# Mutational analysis of a minibinder against an ECF sigma factor

A binder at this site faces a mixed surface, where leucine, valine and phenylalanine side chains lie among charged groups that are costly to strip of water. The target is an ECF-subfamily RNA polymerase sigma-70 factor from Prolixibacteraceae, and the binder is a 66-residue helical protein.

Target sequence: MTTGEFEQLIAKQKDKLYRFAFSILKNNEDAQDAVQELVVKLWGNKKSLDKTRNLESYCLNTLKNHCFDLLRKEKHKIDYQNSNVHNVAIDPDLENLDLVEKLRHELQNLPRQQRLAVELKDFQGYNYEEISEILEQSINAVRTNVSRGRKKLHEIFKEELKYADYI

Starting binder: MESARERLERLRERFEALRDSDDPRHWLFAGAFTVIFNVFEEPGDDDDEVYEALVRLGEAILRFLE

All structures, and all verdicts on whether a mutation strengthens, weakens or maintains binding, are computed rather than measured. Each round mutates the running best binder; target residues are always identified as such.

## Round 1: V35T

V35, in helix 2, rests against target L103, D122 and F123. V35T comes out ahead in the prediction and becomes the running best. Threonine still meets target L103 and D122, and its similar size and added hydroxyl may suit this partly polar spot.

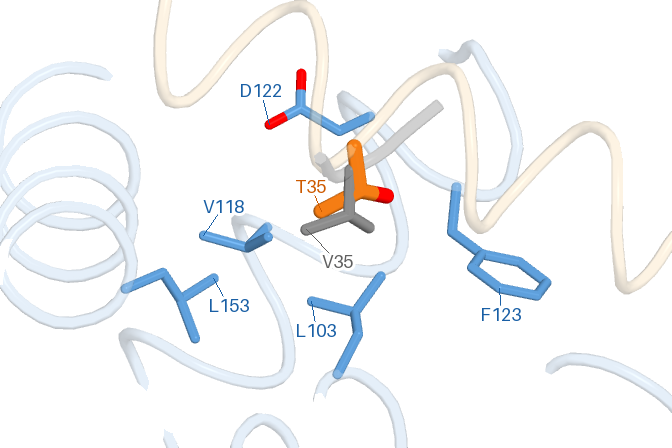
V35T beside target L103, D122 and F123, with the old side chain gray, the new one orange and target residues blue. Dashes in these pictures mark polar contacts in a single prediction; the text counts only contacts that most of the models share.

## Round 2: N38Y/E42M

In helix 2, N38 hydrogen-bonds to target D122 and E42 forms a salt bridge with target R150. Predicted affinity falls sharply with N38Y/E42M, which is discarded. Y38 now touches target R150, and M42 target K151. Both polar interactions disappear, although neither mutation can be blamed alone.

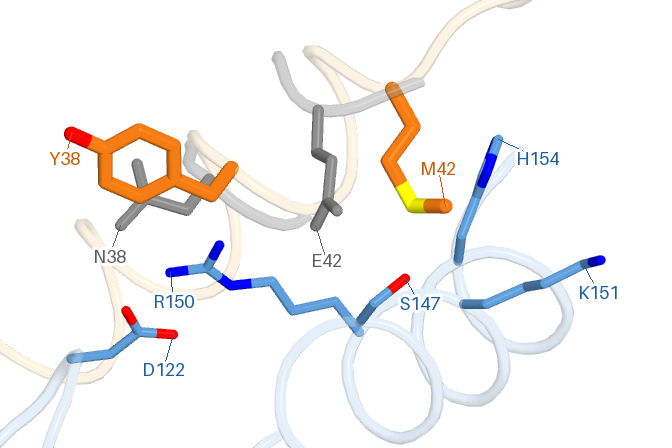
N38Y/E42M with target D122, R150 and K151.

## Round 3: D45S/L54Y

Loop residue D45 hydrogen-bonds to target H154, while L54 in helix 3 contacts target L161. D45S/L54Y brings a large predicted loss and is dropped. The binder shifts, S45 disengages, and Y54 bonds to target H154. That bond may be poor compensation for the lost leucine packing.

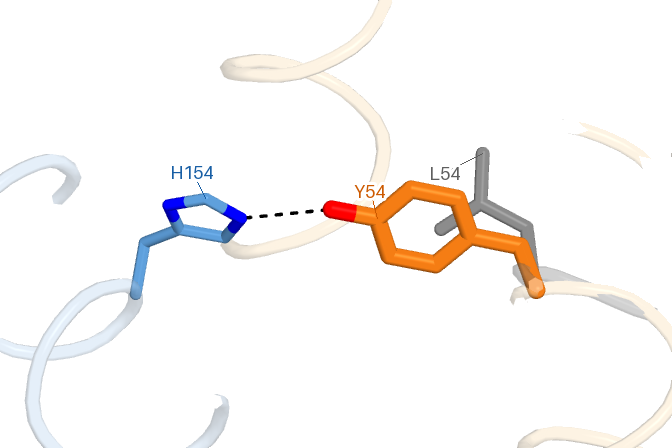
L54Y near target H154, with the old binder superimposed on the new pose.

## Round 4: E42D

E42D shortens the acid paired with target R150. Predicted affinity is essentially unchanged, so E42 stays. Aspartate preserves both the contact and the salt bridge, suggesting that either length fits.

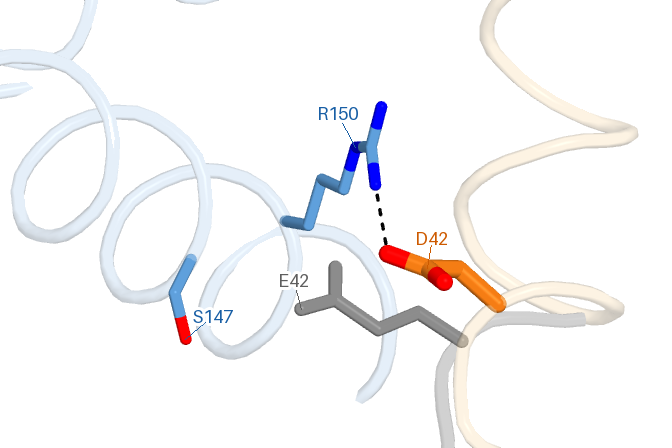
E42D with target S147 and R150.

## Round 5: R19T/I36V

Binder R19, in helix 1, hydrogen-bonds to the backbone of target D122, and I36 in helix 2 lies against target L99 and L103. R19T/I36V comes out far behind in the prediction and is rejected. T19 has no stable contact, and V36 only grazes target V100 and L103. Both replacements may be too short.

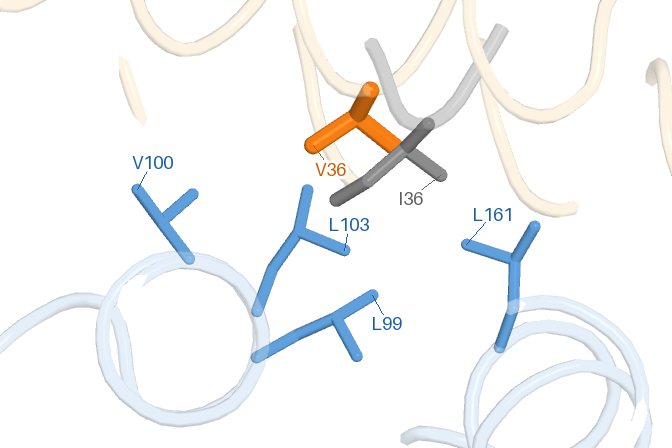
I36V with target L99, V100 and L103.

## Round 6: A4P/E42D

A4P alters a helix 1 residue with no persistent target contact, while E42D again shortens the partner of target R150. The prediction is level, and neither is retained. P4 remains unengaged and D42 now merely brushes target R150, suggesting that this salt bridge contributes little.

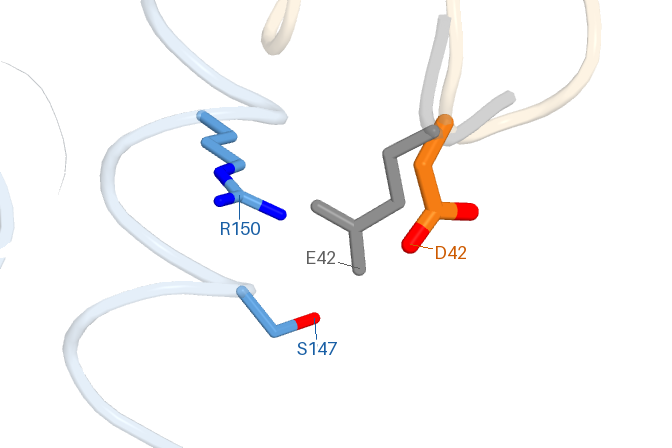
E42D beside target S147 and R150.

## Round 7: W27R/T35S

In helix 2, W27 contacts target R19 and F123, and T35 contacts target L103 and D122. W27R/T35S is predicted to destabilize the complex greatly and is discarded. The binder moves, leaving R27 without a steady partner and S35 against target F123. Losing the threonine methyl may loosen the packing, but this round does not isolate that effect.

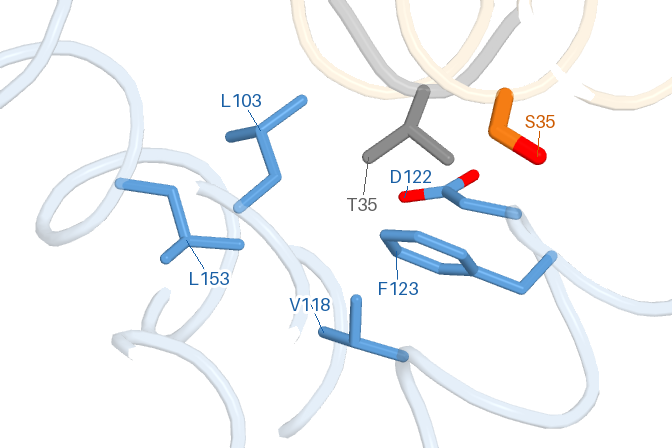
T35S with target L103, D122 and F123.

## Round 8: I36L/L57F

I36 touches target L99 and L103, and L57 in helix 3 touches target L99 and Y166. I36L/L57F yields a predicted gain, and both are carried forward. L36 additionally reaches target F157, while F57 lies against target N96, L99 and V100. Together they probably fit the hydrophobic surface better, despite lost contacts with target Y166.

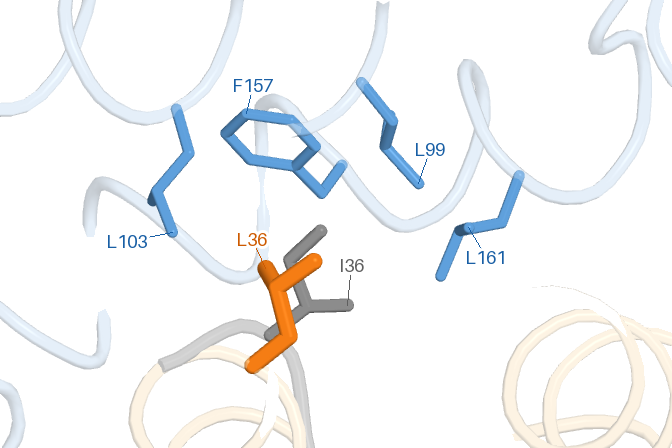
I36L with target L99, L103 and F157.

## Round 9: F40R/V50A

F40 in helix 2 sits among target H154, F157, K158 and L161, and V50 in helix 3 meets target K162. With F40R/V50A, predicted affinity falls steeply, so the running best stands. The binder shifts and neither new residue holds a contact. Arginine is plausibly ill-suited to hydrophobic packing beside a lysine, though trimming V50 may also matter.

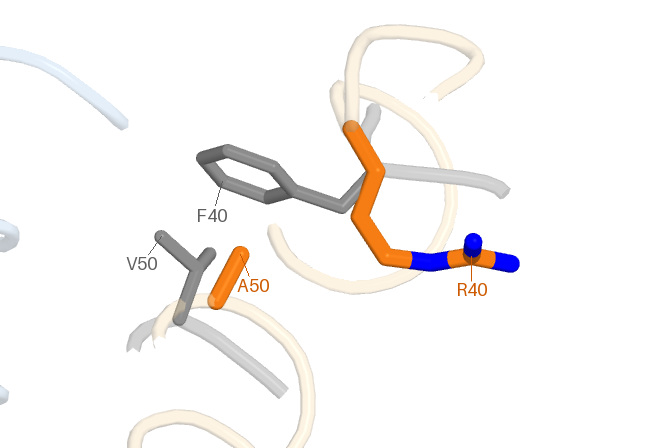
F40R/V50A, with the old binder superimposed on the new pose.

## Round 10: D47A/F57Q

Loop residue D47 forms a salt bridge with target K162, and F57 covers target N96, L99 and V100. D47A/F57Q falls far behind in the prediction and is dropped. A47 loses contact, and Q57 keeps only target L99. The missing charge pair and reduced nonpolar packing could both contribute.

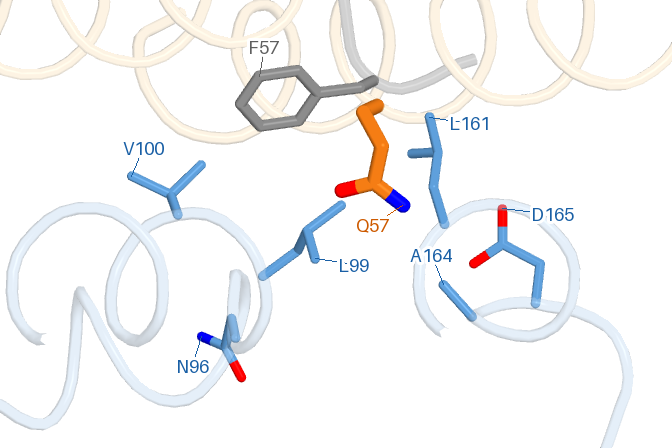
F57Q with target N96, L99 and V100.

## Round 11: L28K

L28K replaces a helix 2 leucine that leans on target F123. Predicted binding holds about steady, and L28 is kept. Lysine only skims target R104 and F123; renewed contacts between helix 3 and target Y166 may offset the lost packing.

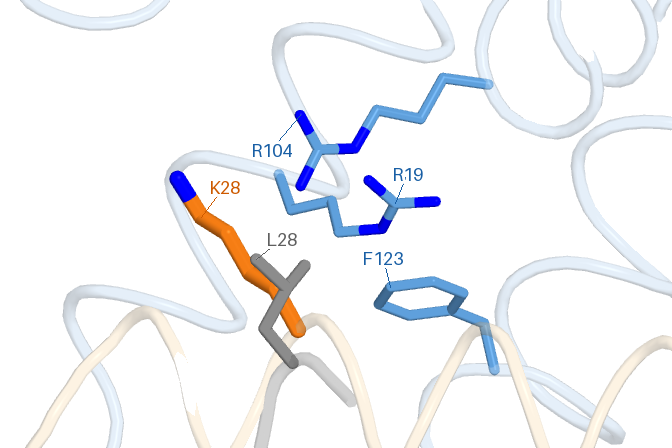
L28K with target R19, R104 and F123.

## Round 12: T35W

T35 contacts target L103 and D122 and now also hydrogen-bonds to the backbone of target F123. T35W produces a large predicted loss and is rejected. Tryptophan reaches further, to target L107, L110, V118 and L153, but the hydrogen bond vanishes, and binder R19, W27 and L28 lose interactions with target F123. Its bulk probably disrupts the neighboring fit.

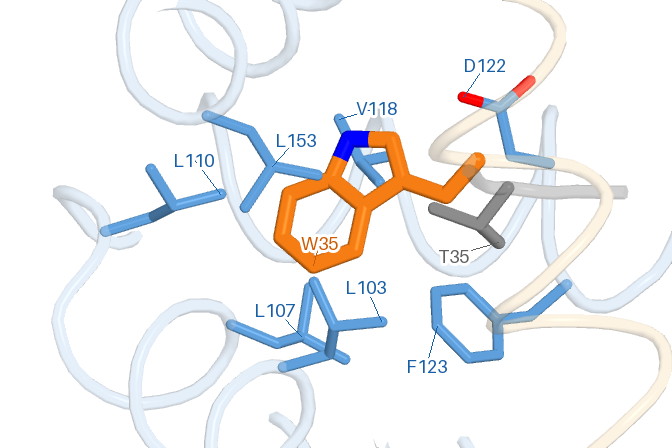
T35W among target L103, L107, L110, V118, D122, F123 and L153.

## Round 13: F15M/W27R

F15 in helix 1 has no lasting target contact, whereas W27 touches target D15, K16, R19 and F123. Predicted affinity rises with F15M/W27R, which becomes the running best. R27 forms a salt bridge with target D15 and a hydrogen bond to the backbone of target K12. These plausibly explain the gain, although M15, still unengaged, could act indirectly.

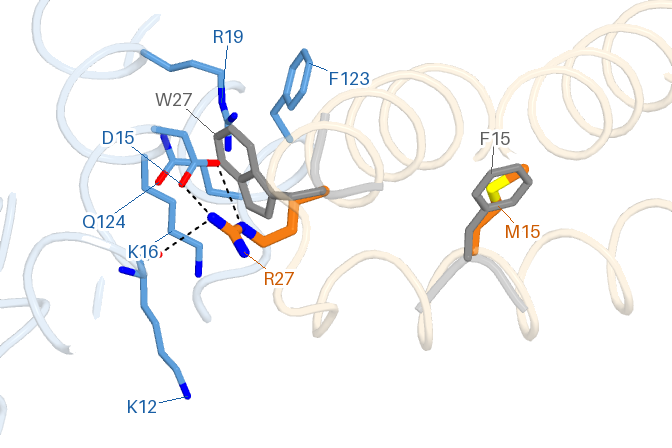
F15M/W27R with target K12, D15, K16, R19 and F123.

## Round 14: G31E

G31, in helix 2, makes only glancing contact with target D122 and F123. G31E is predicted to destabilize the complex severely and is discarded. Glutamate pairs with target R19 and contacts target F123, but binder L28 and A32 lose their hold on that phenylalanine. Crowding may outweigh the new salt bridge.

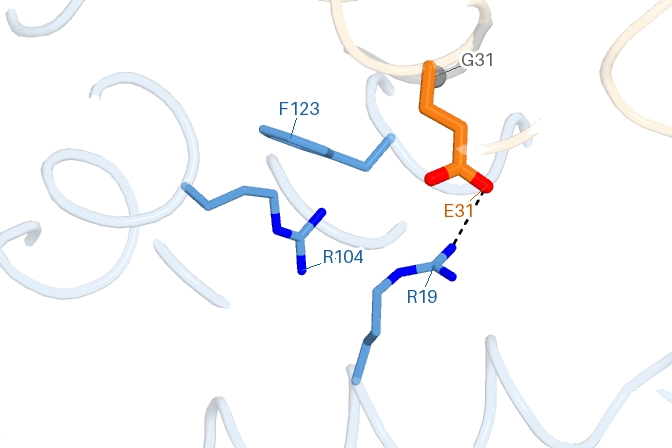
G31E with target R19, R104 and F123.

## Round 15: G31N/A53L

G31N/A53L enlarges the same glycine and a helix 3 alanine touching target L161. The predicted loss is large, and neither is kept. N31 bonds to the backbone of target F123, while binder T35 loses its bond there and A32 loses its contact. L53 adds target K162. Crowding at position 31 again seems likely, though A53L may share responsibility.

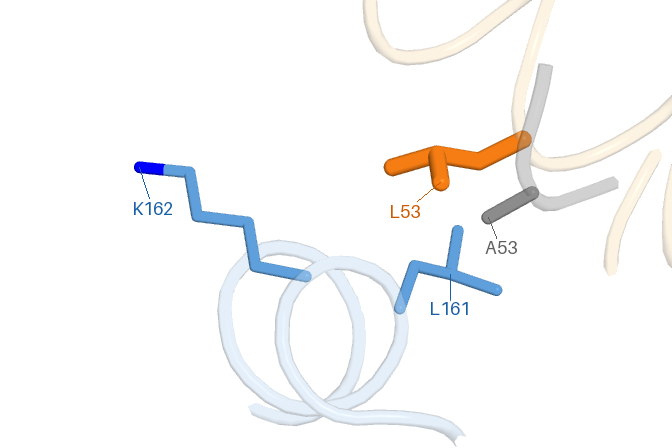
A53L with target L161 and K162.

## Round 16: R19Y/F40N

Binder R19 bonds to the backbone of target D122, and F40 contacts target H154, F157, K158 and L161. R19Y/F40N comes out behind in the prediction and is dropped. Y19 preserves the bond and lies along target D122 to G125, but N40 disengages. Losing the phenylalanine is the likelier cause.

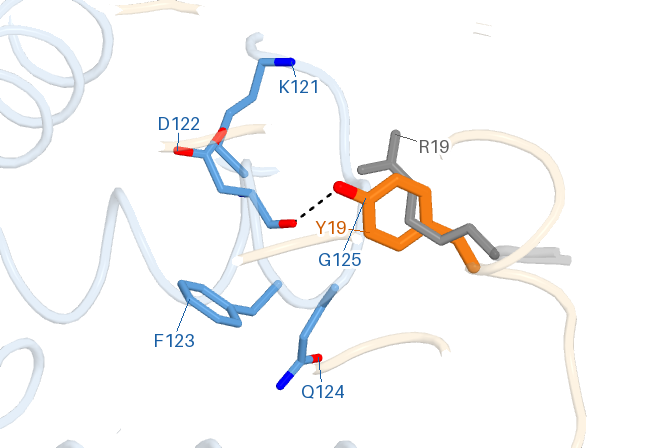
R19Y with target D122, F123, Q124 and G125.

## Round 17: R19N/D22W

Binder R19 bonds to the target D122 backbone, and loop residue D22 forms a salt bridge with target K12. Predicted affinity falls with R19N/D22W, leaving the running best in place. N19 scarcely reaches target F123 and W22 finds no steady partner, so either lost polar interaction could be responsible.

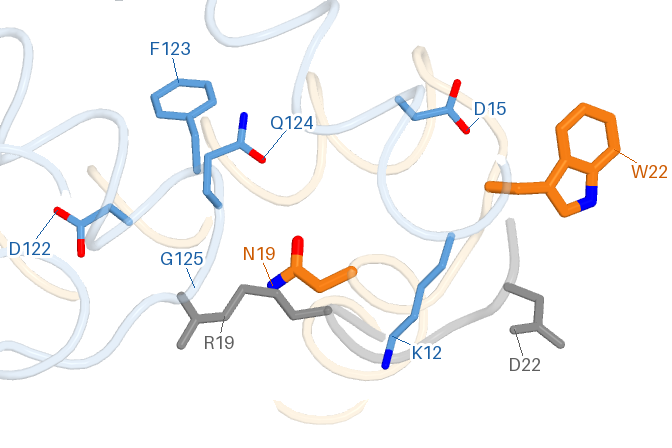
R19N/D22W with target K12, D122 and F123.

## Final design and site preferences

The best design overall is that of round 13. It carries F15M/W27R/V35T/I36L/L57F and comes out far ahead of the start in the prediction, with a confidently modelled interface.

Final binder: MESARERLERLRERMEALRDSDDPRHRLFAGAFTTLFNVFEEPGDDDDEVYEALVRFGEAILRFLE

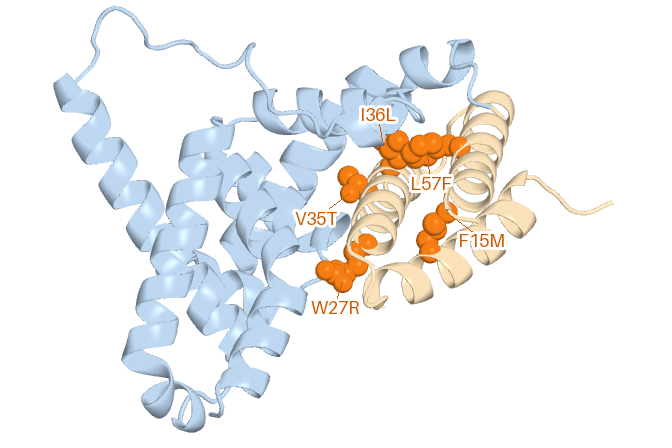
The final complex, with the target pale blue, the binder pale orange and side chains that differ from the start as orange spheres.

The predictions favor a hydrophobic center on binder helices 2 and 3: leucine at 36 against target L99, L103 and F157, phenylalanine at 40 against target F157 and L161, and phenylalanine at 57 against target L99 and V100. Binder F29, A32 and V39 extend this surface but were never varied. Near target D122 and F123, small residues are favored, namely glycine at 31 and threonine at 35, and both preferences rest on single mutations.

Around this center, the favored design matches polar partners: binder R27 with target D15, D22 with target K12, D47 with target K162, and binder R19 and N38 with target D122. As for the hydrophobic center, the evidence comes from paired mutations. Position 28 tolerates lysine, and position 42 aspartate.

The predictions argue against polar replacements at 40 and 57, shortening at 36, and added bulk at 31 or 35, where new contacts come at the expense of neighboring ones.